# Designing a nanobody against a BlaI/MecI/CopY family transcriptional regulator

Target, a BlaI/MecI/CopY family transcriptional regulator: MKIYKLTEKEEMFANIIWQNEPIASGDLVKLSKKEMNWKKSTTYTVLKKLCEKGIFKNENAIVSSLITKDEYYAKQSVLFVEDTFGGSLPRFLTAFISGKKISEKQAEELKRLIDEYKEV

Starting nanobody, numbered sequentially along its chain: QVQLQESGGGLVQPGSSLRLSCAASGFNFNVFTMHWVRQAPGKGPEWVSSIYGERKYTNYATSVKGRFSISRDNPSKTLYLQMNSLRPEDSAVYYCARDLNYYPEPTMDGIDYRGQGTQVTVSS

Backbone model:
């Protein structure tokens, strides 16, 4: 089976939840109307789907995440690098920063992160 | 390089307890759903338990619910399975596995890496 990914619309909705959780489902309906122009019925249908898939939960009309935003995007990023660059961080970084220079501050932060995450 | 290394198996009597460990390296362990999967001789793989990366939501196969407890220590990149009230039918090689999917239900379809396994033998 292919890796589950949120559709574009599901991702927009998930980001509303991740930014506002824990959130009453009624307040989520209001935000989804405001930000996505979704009807109440659409919001509840999609929320139910995502709860059944185990990304969010809705307990006593309070919505919260089982999969965090960081967890979702970190996994997506790992898979992108694995699929596109053979898992090579140097190849990914080369492609990402190609054609521009990084600041000295960015360079120092990257060096610090590399040192922090290096295997001994 | 994704690496998963299981340990803690052994030969025990029915009713005994064991704690399995899995050391993970080479990937961002903290944000991946992890599984324990087991395989007895002559049988296909059987999903045992799962734990989410950050929120640590857990699920268990019906055959082990109430007896086994999955946990993880994200700082040490270690996955655990506490197995209590062991039965002869729990005998198997136990594998630690990384999952790419977000499903709460048992599925092995999203497992992309697993370790070499650790043998658990429960003999009366």

Every structure and binding outcome here is predicted by computation, and none is measured.

## 1. V31->N

Q: What does V31->N do in the binder's CDR1?

A: It is predicted to impair binding, so the starting design remains the parent, the best design so far. V31 rests against target E71 and A74, a contact that polar asparagine may suit less well. The candidate cannot be placed reliably, leaving its contacts unknown.

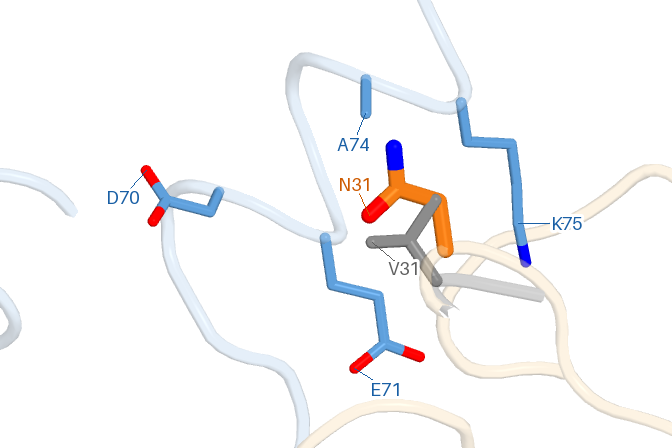
V31->N laid onto the parent's pose, with the old side chain gray, the new one orange, and target D70, E71, A74 and K75 blue. Throughout, dashed lines are the polar contacts of just the one model drawn; the discussion ignores those that don't recur across predictions.

## 2. F32->Y + Y57->N + D112->P

Q: How does F32->Y + Y57->N + D112->P fare?

A: It scores far below the parent and is dropped. In the parent, F32 lies against target K75 and V78, Y57 covers target L66, and D112 sits near the like-charged target E82. With no dependable model of the new complex, the loss cannot be traced to any one substitution.

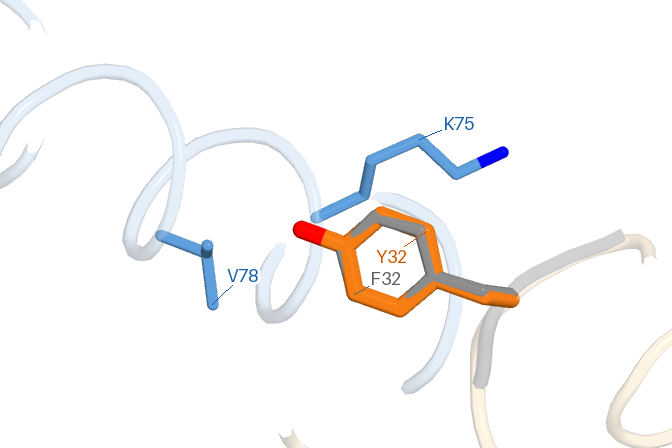
F32->Y laid onto the parent's pose, beside target K75 and V78.

## 3. R98->N

Q: What follows from R98->N in CDR3?

A: The calculation disfavors it, and the parent stays. R98 forms a salt bridge with target E82, which short, neutral asparagine cannot reproduce. That is a likely cause, although the candidate's placement is uncertain.

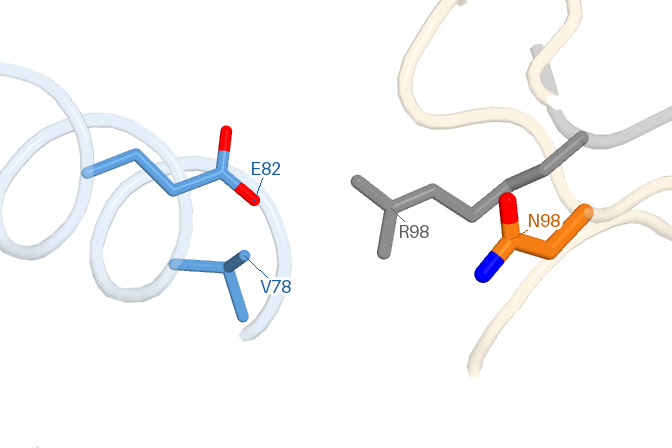
R98->N with target V78 and E82.

## 4. E54->R

Q: What is the effect of reversing a CDR2 charge with E54->R?

A: The predicted effect is negative, so E54 stays. It lies near the acidic target residues D70 and E71, where a positive charge might seem welcome. However, it also fits against target T68 and E71, hydrogen-bonding to T68 and, through its backbone, to E71. Arginine may upset this fit, but no reliable pose emerges to confirm that.

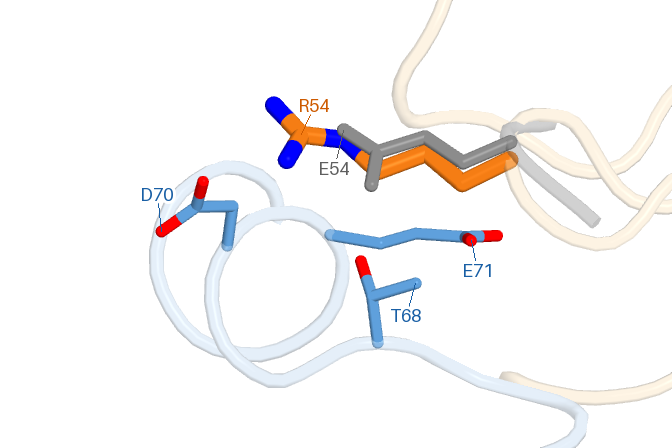
E54->R laid onto the parent's pose, near target T68, D70 and E71.

## 5. E54->K

Q: How does E54->K compare with the parent?

A: It also scores below the parent and is set aside, with its position on the target unresolved. The results for both basic residues suggest that glutamate's fit at target T68 matters more than the nearby repulsion.

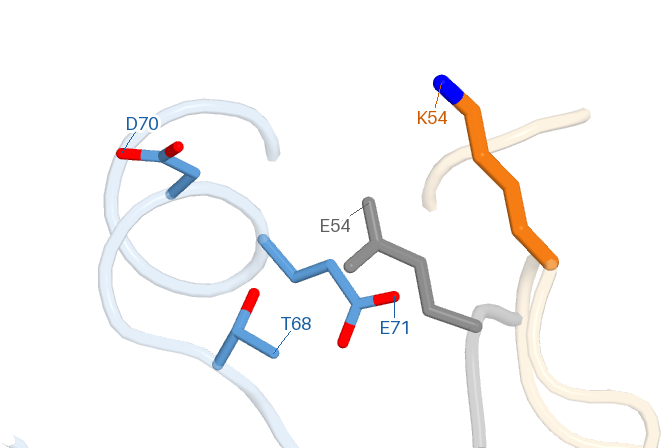
E54->K with target T68, D70 and E71.

## 6. Y52->I

Q: What happens with Y52->I in CDR2?

A: It is predicted to impair binding and is not kept. The Y52 ring lies against target L66 and I67. Isoleucine is hydrophobic, but its branched shape may fit this patch less well. The modelled complex is too uncertain to tell.

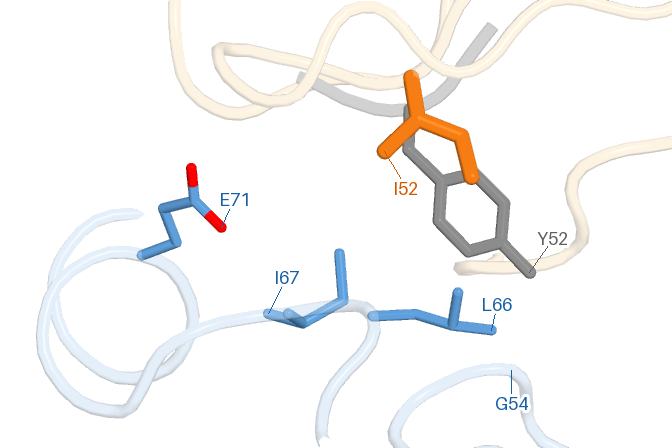
Y52->I with target G54, L66, I67 and E71.

## 7. T33->S + Y52->T + P104->G

Q: What does T33->S + Y52->T + P104->G do across the three CDRs?

A: It is favored by the calculation and becomes the parent. T52 keeps the contact with target I67 but gives up L66, while binder positions 33 and 104 only graze the target before and after.

Elsewhere, D99 gains a salt bridge to target K75, N101 meets target Y4, and Y103 forms a backbone-to-backbone hydrogen bond with target K53. D112 no longer sits near target E82. Replacing rigid proline with glycine may let CDR3 settle differently, but no single substitution can take the credit.

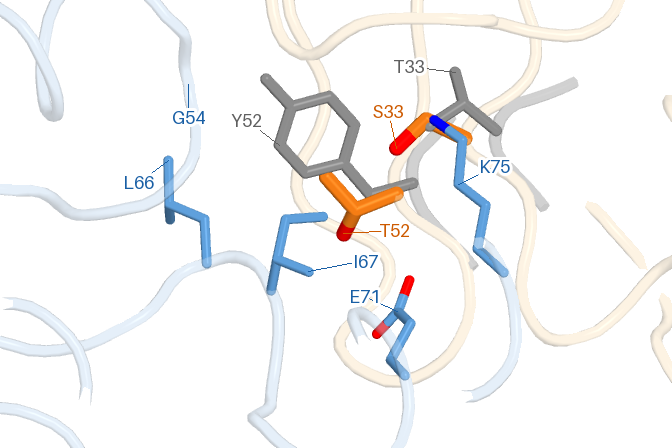
Y52->T + T33->S with target G54, L66, I67, E71 and K75.

## 8. Y57->W + D99->W + D112->A

Q: Where does Y57->W + D99->W + D112->A stand?

A: It scores far below the parent and is discarded. The parent's Y57 contacts target L66, D99 pairs with target K75, and D112 merely brushes target M1. Losing the salt bridge or adding bulky rings could be costly, but these effects cannot be separated, and no trustworthy pose is found.

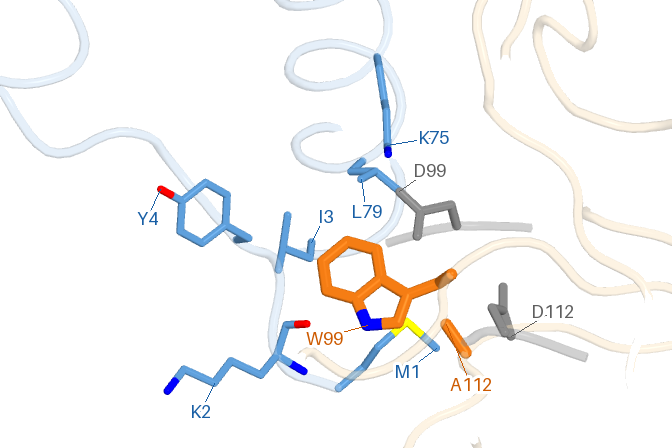
D99->W + D112->A laid onto the parent's pose, near target M1, Y4, K75 and L79.

## 9. Y103->L

Q: What comes of Y103->L in CDR3?

A: It scores about level with the parent, which is retained. Y103 leans on target K53 and bonds to it backbone to backbone, whereas L103 makes its backbone bond with target G54. Binder R55 also loses contact with target L66. The aromatic ring appears dispensable.

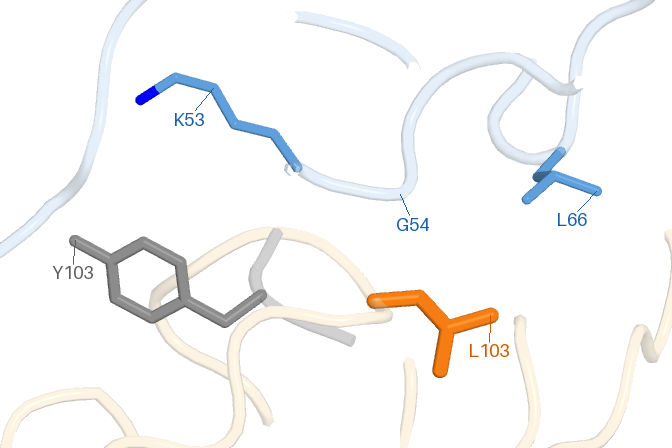
Y103->L with target K53, G54 and L66, the parent laid onto the new pose.

## 10. N101->D

Q: How does adding a charge with N101->D affect the design?

A: The predicted effect is strongly negative, so N101 stays. It rests against target Y4, whereas D101 instead makes a backbone hydrogen bond to target K75. Binder Y102 gains contacts with target I3, Y4 and Q76, but D99 loses its salt bridge to target K75, and Y103 its backbone bond to target K53. Another acid so near D99 may rearrange the loop.

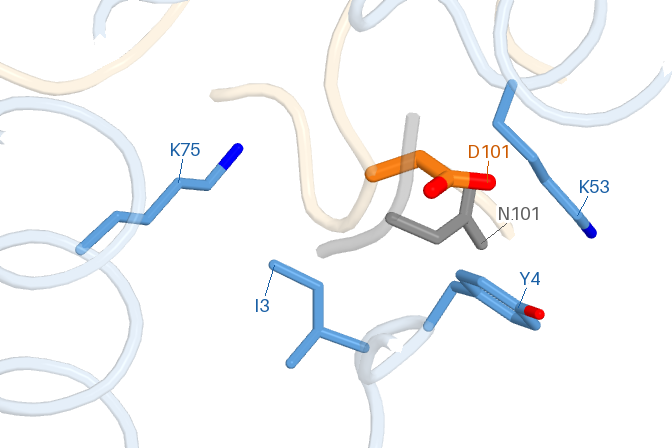
N101->D with target I3, Y4, K53 and K75.

## 11. Y103->G

Q: What happens when Y103->G removes the side chain?

A: It is predicted to improve binding and becomes the parent. G103 only skims the target, giving up tyrosine's packing and backbone bond at target K53. Binder Y102 now reaches target L6, while R55 loses target L66. Since leucine here makes little difference, glycine's flexibility or small size may be what helps its neighbour settle.

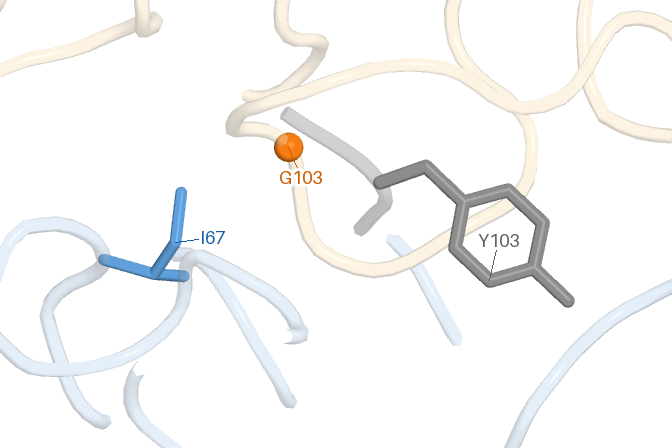
Y103->G with target I67, the parent laid onto the new pose.

## 12. T52->M + R98->N + G104->H

Q: What is the result of T52->M + R98->N + G104->H?

A: The calculation strongly disfavors it, and the parent stands. T52 touches target I67, R98 pairs with target E82, and G104 scarcely reaches target G54. Their replacements cannot be placed with confidence. R98->N is disfavored alone in candidate 3 and probably contributes, while the shares of the other two are unknown.

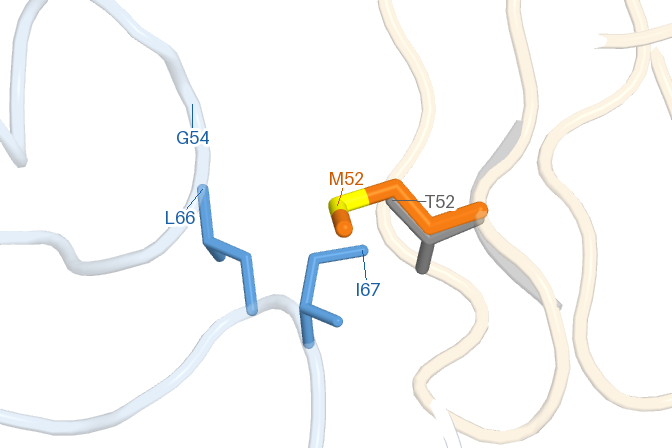
T52->M laid onto the parent's pose, beside target G54, L66 and I67.

## 13. F32->W

Q: How does F32->W fare in CDR1?

A: It scores far below the parent and is dropped. F32 lies against target K75, V78 and L79, and W32 keeps only K75 and V78. Binder S33 gains hydrogen bonds to target E71, but V31 loses its packing on target K75, and E54 its packing on target E71. The larger ring may shift the binder along this helix, though the contacts do not fully explain so large a drop.

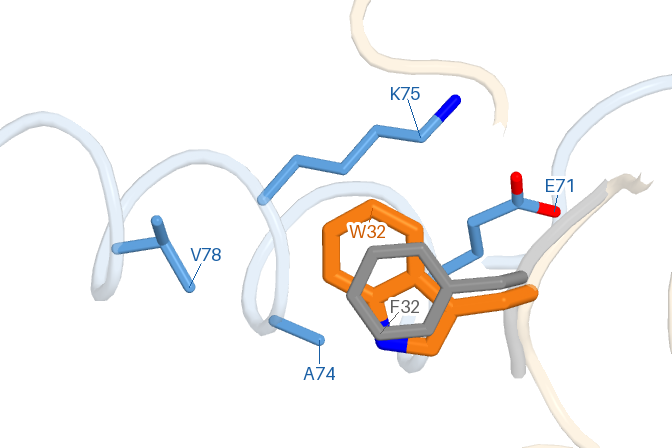
F32->W with target E71, A74, K75 and V78, the parent laid onto the new pose.

## 14. Y102->L

Q: What does Y102->L do in CDR3?

A: The predicted effect is positive, and this candidate becomes the parent. Leucine keeps tyrosine's contacts with target K5, L6, K53 and Y72, giving up Y4. Binder G103 gains a backbone-to-backbone hydrogen bond with target K53. A smaller hydrophobic side chain may fill this site while letting the backbones approach.

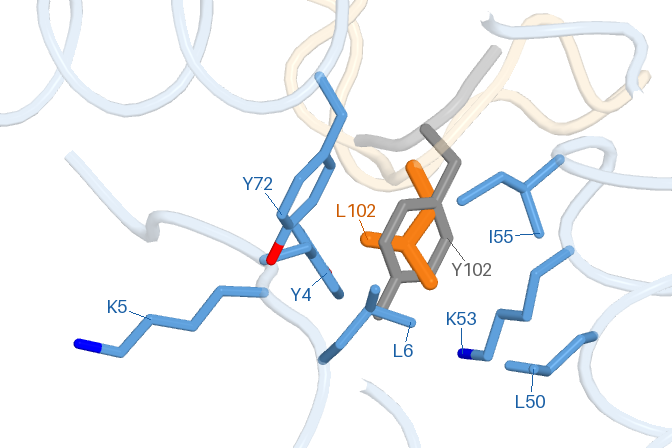
Y102->L with target Y4, K5, L6, K53 and Y72.

## 15. D99->Q

Q: What is the effect of removing a charge with D99->Q?

A: It is predicted to impair binding, so D99 stays. Glutamine preserves the backbone hydrogen bond to target K75 but loses the salt bridge, suggesting that the charge pairing itself matters.

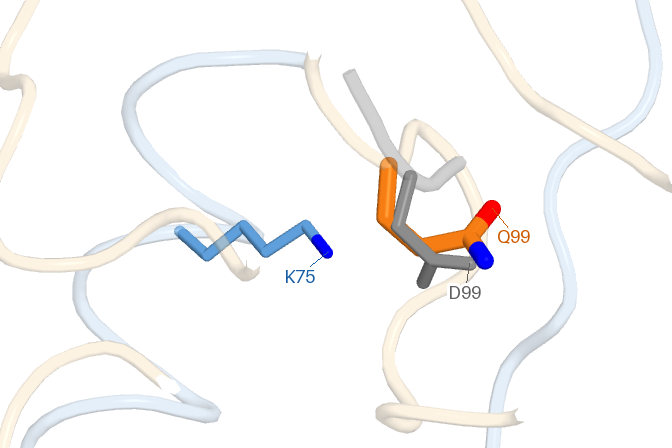
D99->Q with target K75.

## 16. Y57->L

Q: How does Y57->L in CDR2 compare with the parent?

A: It is disfavored by the calculation and is not kept. Both side chains contact target L66, though binder V31 loses touch with target E71. A broad ring may cover L66 better, but the contacts offer no clear explanation.

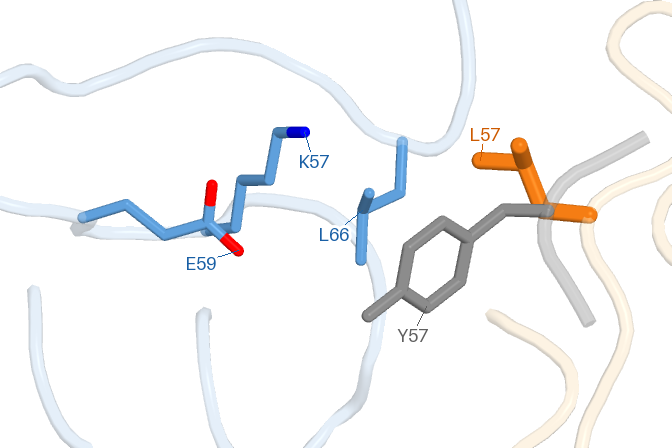
Y57->L with target K57, E59 and L66.

## The resulting design

The best design is candidate 14: QVQLQESGGGLVQPGSSLRLSCAASGFNFNVFSMHWVRQAPGKGPEWVSSITGERKYTNYATSVKGRFSISRDNPSKTLYLQMNSLRPEDSAVYYCARDLNLGGEPTMDGIDYRGQGTQVTVSS

It carries T33->S + Y52->T + Y102->L + Y103->G + P104->G and scores far above the start, with moderate confidence in its predicted interface.

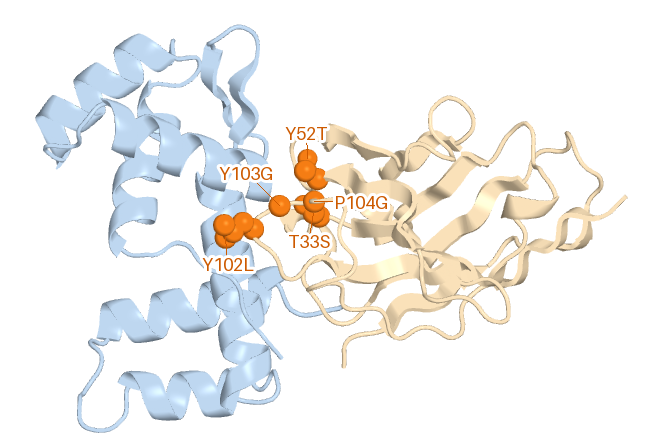
The final complex, with the target pale blue, the binder pale orange and the side chains that differ from the start as orange spheres.

## What this target wants from a binder

Along the target helix spanning E71 to E82, the predictions favor complementary charges: binder R98 opposite target E82, and binder D99 opposite target K75. Beside them, they favor a small hydrophobic V31 and a phenyl ring at F32.

In CDR2, they favor E54 hydrogen-bonding to target T68 and an aromatic Y57 against target L66. T52 contacts target I67 but is favored only as part of a set with S33 and G104. R55 bonds to target E21 and S65, though no substitution tests it.

In CDR3, they favor neutral N101 against target Y4, compact hydrophobic L102 against target L6 and Y72, and flexible G103 bonding to the backbone of target K53.

The predictions argue against asparagine at binder position 31, tryptophan at 32, isoleucine at 52, a positive charge at 54, leucine at 57 and aspartate at 101, and against giving up the salt bridge of either R98 or D99.